Redesigning a minibinder against a RelE/StbE family toxin

The surface covered by this binder is made of a strand near the target's N terminus and the helices that follow it, with hydrophobic side chains among charged ones. The target is a RelE/StbE family addiction module toxin, and the 63-residue binder meets it with its first and third helices and a loop. All structures and outcomes here are computed predictions, untested by experiment.

Target sequence: MREIHFQNTYLKDFKLVKKQGWDLEKIKEVVITLQTCDILEPKLKDHALLGEYKDFRECHIFGDLVIVYKRDKQTLTLYRIGRHQDLFKNY

Starting binder: NEELLELAVEALVLKYAPFGDKRLARRLRRAFRRIMREARRKGLSFNEAALLAQRYGEAVKAQ

Each step changes the best design so far, initially the starting binder.

What happens with histidine in place of Arg55, in the binder's third helix? Computed binding goes down sharply. The arginine only grazes the target's Glu3, and histidine finds no lasting partner. Losing a positive charge near that glutamate may matter, though so faint a contact hardly explains the drop.

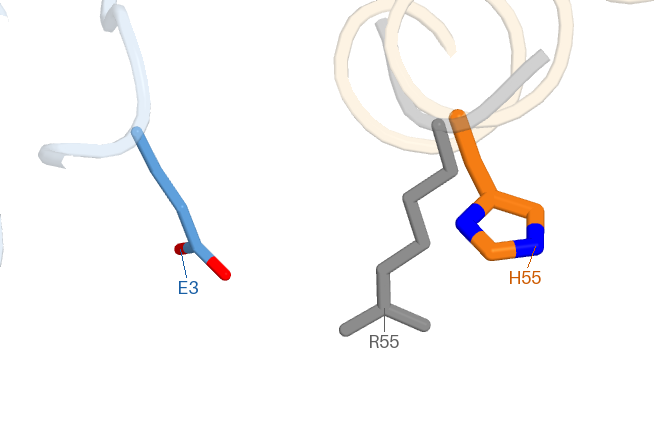
Histidine (orange) in place of Arg55 (gray), with the target's Glu3 (blue). Here and below, any dashes link polar atoms that lie close in one sampled model; the description keeps to bonds found in a majority of the models.

How does glutamine fare in place of Glu58, further along that helix? It is predicted to weaken binding. Both side chains rest against the target's Met1, so the contacts do not show why the neutral amide does worse.

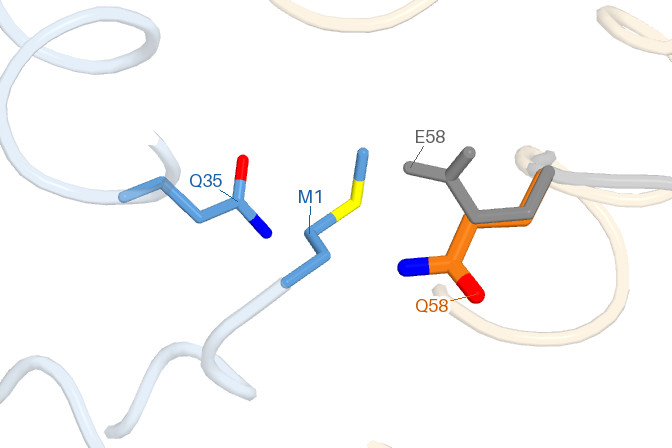
Glutamine in place of Glu58, with the target's Met1 and Gln35.

What about phenylalanine in place of Ala8, in the first helix? It is predicted to be very harmful. The alanine nestles against the target's Phe6 and Leu11, whereas the variant cannot be placed reliably. Probably a ring does not fit where the methyl group sits.

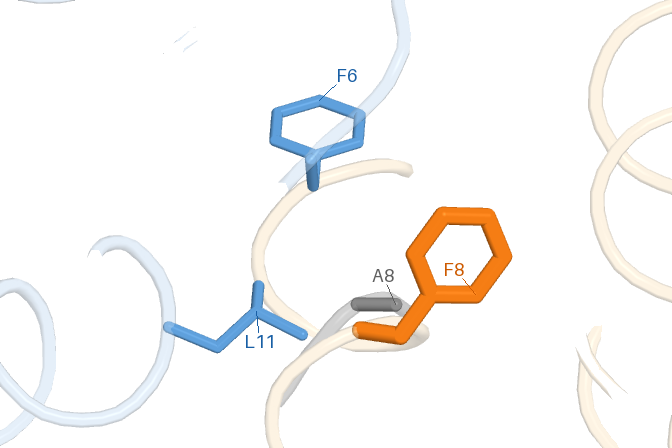
Phenylalanine in place of Ala8, with the target's Phe6 and Leu11.

What does aspartate do in place of Asn47, in the third helix? The modelled interaction gets much weaker. Asparagine lies against the target's His5 and hydrogen-bonds to the backbone of its Phe6. Aspartate bonds to His5 instead, the binder shifts, and its Ala8 and Ala50 leave Phe6. A negative charge may suit this spot poorly.

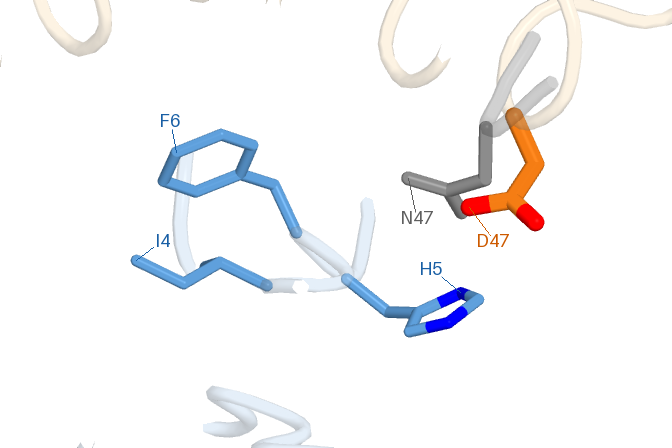
Aspartate in place of Asn47, with the target's Ile4, His5 and Phe6.

What comes of lysine in place of Phe19, in the loop, with isoleucine in place of Lys61, in the third helix? The pair is predicted to be helpful and is carried forward. Position 19 still touches the target's Glu25, while position 61 has no stable contact before or after. Lysine plausibly complements the glutamate's charge, but neither substitution can be credited alone.

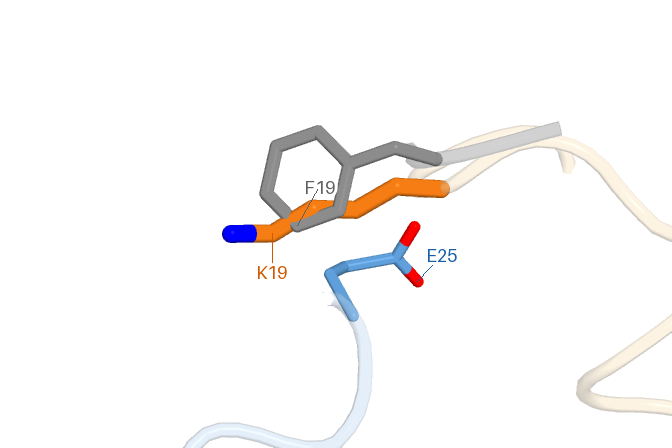
Lysine in place of Phe19, with the target's Glu25.

How does the first helix take isoleucine in place of Leu7 and methionine in place of Ala11? The variant is predicted to bind more weakly. Position 7 keeps the target's Leu11 and Lys15, and methionine adds the target's Tyr10 and Leu11 to alanine's partners, Phe6 and Phe14. However, the binder's Ala8 loses the target's Phe6 and Leu11, and the binder's Leu14 loses Phe14. Either substitution may disturb its neighbours.

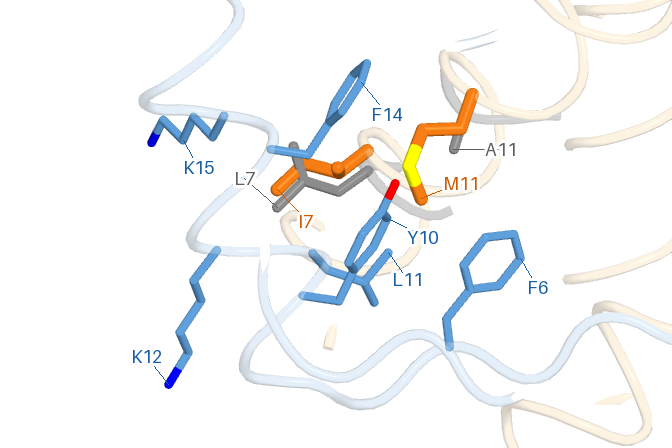
Isoleucine in place of Leu7 and methionine in place of Ala11, with the target's Phe6, Tyr10, Leu11, Phe14 and Lys15.

What about leucine in place of the first helix's Lys15, with tryptophan in place of Asn47? Together they are predicted to be harmless, but are not kept. Leucine trades the target's Ile4, Lys28 and Gln35 for its Val31. Tryptophan stays against the target's His5 but loses the backbone bond to Phe6, which also parts from the binder's Ala8 and Ala50. Those losses alone therefore seem insufficient to explain the aspartate result.

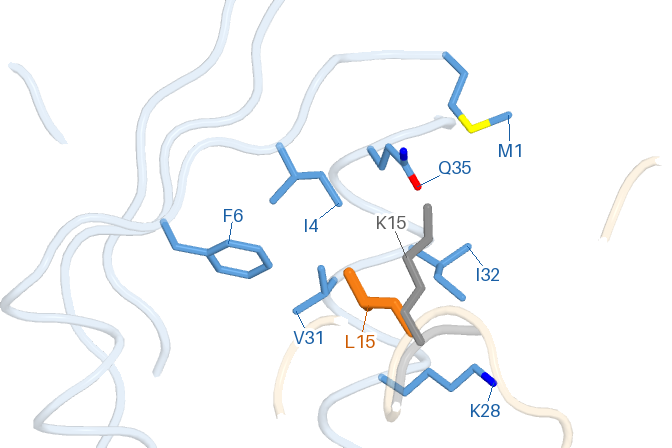
Leucine in place of Lys15, with the target's Ile4, Lys28, Val31 and Gln35.

What follows from alanine in place of Glu10, in the first helix, and arginine in place of Gln54, in the third? Computed binding falls steeply, and the binder's placement becomes uncertain. Glu10 forms a salt bridge with the target's Lys18, and Gln54 touches the target's Ile4 and hydrogen-bonds to its backbone. Replacing either could be responsible.

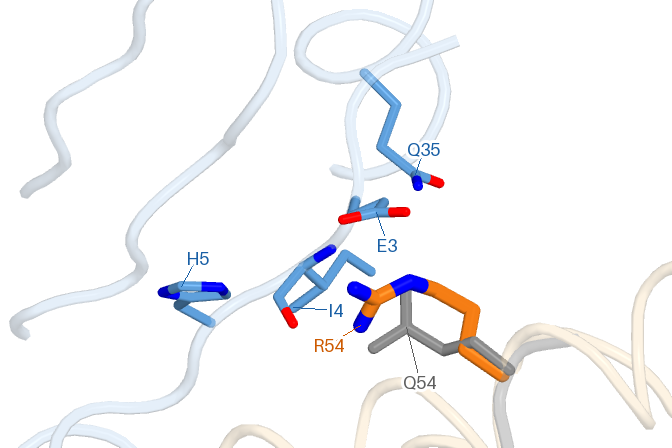
Arginine in place of Gln54, overlaid on the earlier pose, with the target's Glu3, Ile4 and His5.

How does the third helix respond to leucine in place of Ala50 and asparagine in place of Gln54? The modelled interaction gets weaker. Leucine still meets the target's Phe6, and the shorter amide touches the target's Ile4 without the backbone bond. The binder's Glu58 gains a hydrogen bond to the target's Gln35, but its Leu4 loses the target's Lys12, and its Ala8 and Leu12 lose Phe6. Crowding, shorter reach or both may be at work.

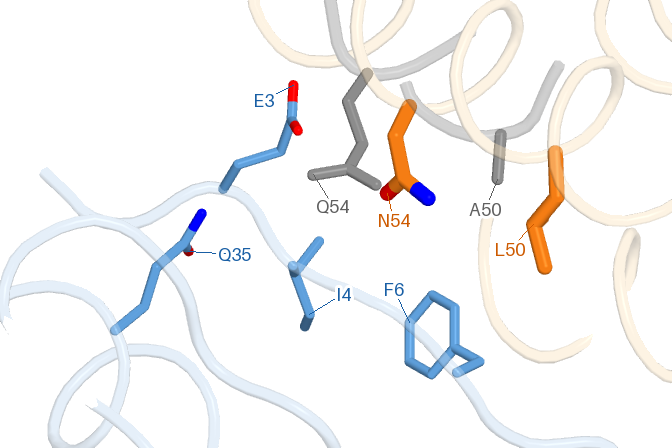
Leucine in place of Ala50 and asparagine in place of Gln54, with the target's Ile4, Phe6 and Gln35.

And leucine in place of Phe46, in the same helix? Computed binding is about unchanged, and phenylalanine stays. The ring leans on the target's Leu11, while leucine only brushes that residue and the target's Asn8, so this contact seems to contribute little.

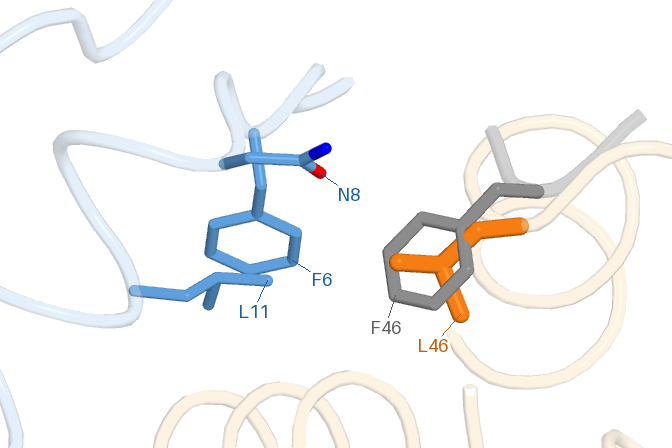
Leucine in place of Phe46, with the target's Phe6, Asn8 and Leu11.

What does histidine in place of Arg55 do now that the binder carries Lys19 and Ile61? Again it is predicted to be very harmful. The light contact with the target's Glu3 disappears as before, consistent with a role for charge.

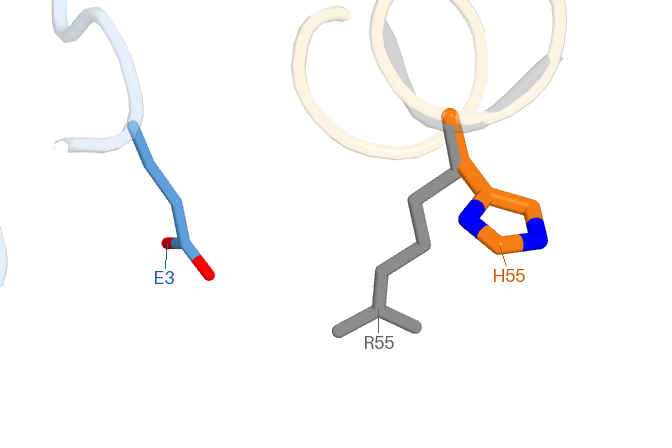
Histidine in place of Arg55, with the target's Glu3.

What about arginine in place of Leu7 and asparagine in place of Ala11? They are predicted to weaken binding greatly, leaving no dependable docking arrangement. The original residues cover the target's Phe6, Leu11, Phe14 and Lys15, a mostly hydrophobic patch where polar groups are probably costly to bury.

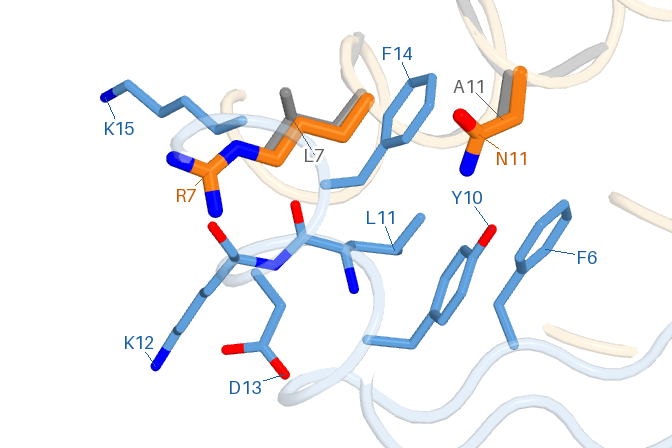
Arginine in place of Leu7 and asparagine in place of Ala11, overlaid on the earlier pose, with the target's Phe6, Leu11, Phe14 and Lys15.

What happens with arginine in place of the binder's Lys15? The variant is predicted to bind more tightly and becomes the best design so far. Arginine keeps the hydrogen bond to the target's Gln35 and lies against its Ile32 instead of its Ile4. Backbone bonds from binder positions 14 and 15 to the target's Lys28 disappear, so perhaps the longer side chain's fit along the target helix outweighs them.

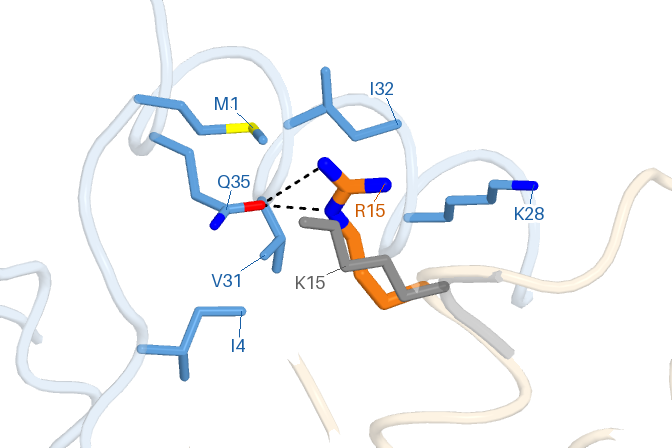
Arginine in place of Lys15, with the target's Ile4, Lys28, Ile32 and Gln35.

How does the loop take serine in place of Ala17? It is predicted to be harmless, and is not adopted. Both residues bond to the target's Lys28 through the backbone, which probably makes the added hydroxyl unimportant.

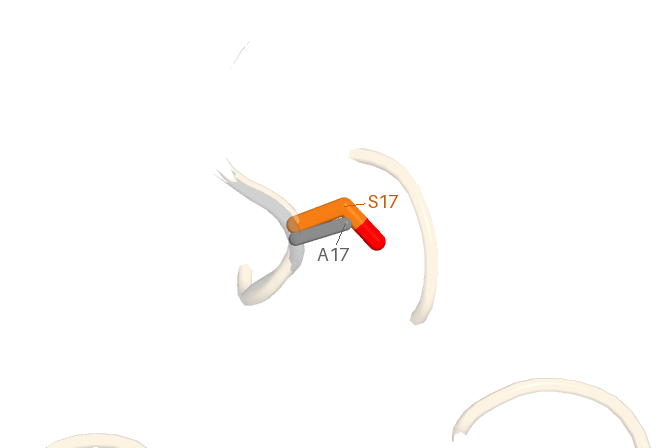
Serine in place of Ala17, with no target residue near enough to draw.

What comes of glutamate in place of Leu4, in the first helix, and leucine in place of Lys19? Computed binding goes down. Leu4 spans the target's Asn8, Leu11 and Lys12, whereas glutamate keeps only Asn8, adding a hydrogen bond there. Leu19 still touches the target's Glu25. Lost packing or the lost positive charge could explain the cost.

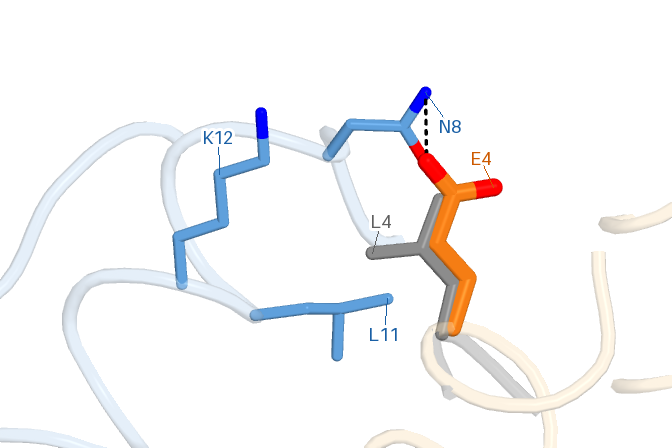
Glutamate in place of Leu4, with the target's Asn8, Leu11 and Lys12.

What if leucine in place of Lys19 comes with phenylalanine in place of Ala11? The modelled interaction holds about level, and neither is kept. The ring retains the target's Phe6 and Phe14 and reaches its Tyr10, Val31 and Leu78. The binder's Leu14 regains its backbone bond to the target's Lys28, and the binder's Phe46 meets Phe6. Position 11 apparently has room, although the substitutions could offset each other.

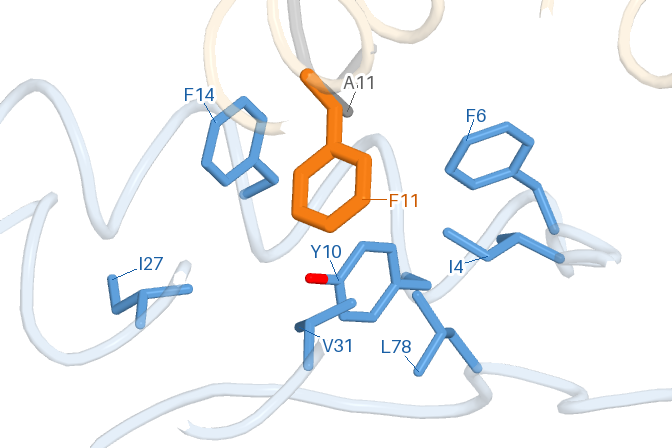
Phenylalanine in place of Ala11, with the target's Phe6, Tyr10, Phe14, Val31 and Leu78.

What about asparagine in place of the loop's Pro18, with leucine in place of Asn47? The pair is predicted to be very harmful, and no trustworthy pose emerges. Proline only skims the target's Lys28 but may stiffen the loop, while leucine cannot make asparagine's side-chain hydrogen bond. Since that bond proves dispensable in the tryptophan variant, the cause is unclear.

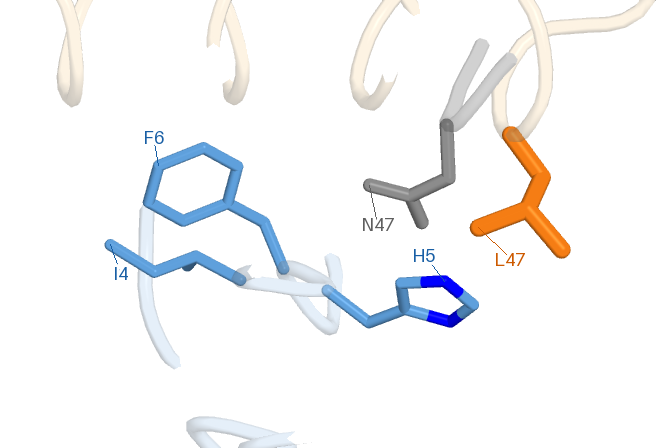
Leucine in place of Asn47, overlaid on the earlier pose, with the target's Ile4, His5 and Phe6.

What does arginine in place of Gln54 do alone? The design is predicted to bind far more weakly. Arginine exchanges the hold on the target's Ile4 for packing and a salt bridge with its Glu3, and the binder docks differently. Glutamine's backbone bond may help align the helix with the strand.

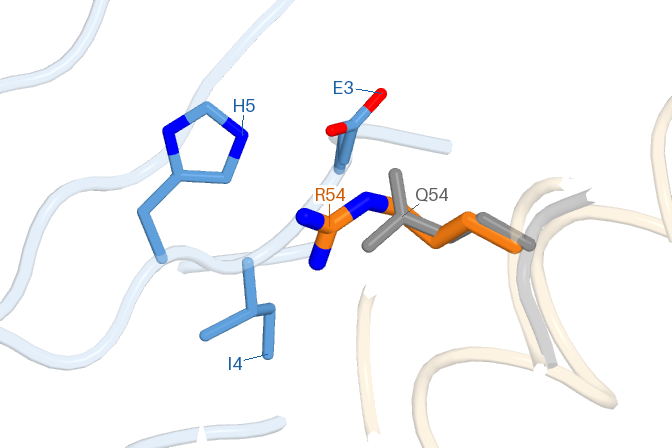
Arginine in place of Gln54, with the old binder overlaid on the new pose beside the target's Glu3, Ile4 and His5.

How do alanine in place of Leu4 and lysine in place of Leu7 fare? The modelled interaction gets much weaker, with no reliable placement. The leucines cover the target's Asn8, Leu11, Lys12 and Lys15, and shrinking one while charging the other probably strips away hydrophobic packing.

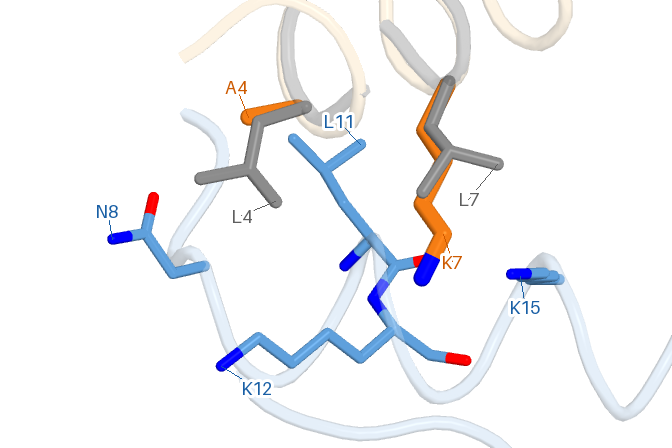
Alanine in place of Leu4 and lysine in place of Leu7, overlaid on the earlier pose, with the target's Asn8, Leu11, Lys12 and Lys15.

The best design overall carries Arg15, Lys19 and Ile61, and is predicted to bind far more tightly than the start. In its confidently modelled interface, the binder's Arg55 forms a salt bridge with the target's Glu3.

Final binder: NEELLELAVEALVLRYAPKGDKRLARRLRRAFRRIMREARRKGLSFNEAALLAQRYGEAVIAQ

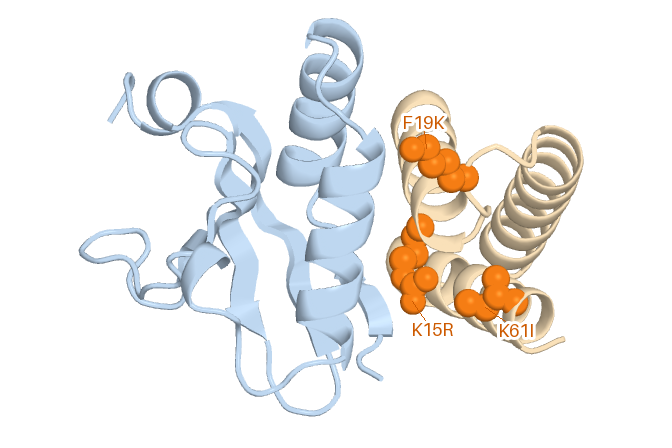
The final complex, with the target pale blue, the binder pale orange and the changed side chains as orange spheres.

The predictions favor a nonpolar face on the binder's first helix over the target's Phe6, Leu11 and Phe14: leucines at 4 and 7, a small residue at 8, and alanine or possibly phenylalanine at 11. Along the target's strand, they favor the binder's Gln54 for its backbone bond and Arg55 near the target's Glu3, with asparagine a sound choice at 47. Arginine suits position 15, beside the target's Ile32 and Gln35, while Lys19 and Ile61 are supported only as a pair. Binder positions 17 and 46 tolerate the conservative changes tried. The predictions argue against polar residues on the nonpolar face, a ring at 8, aspartate at 47, arginine at 54, histidine at 55 and glutamine at 58.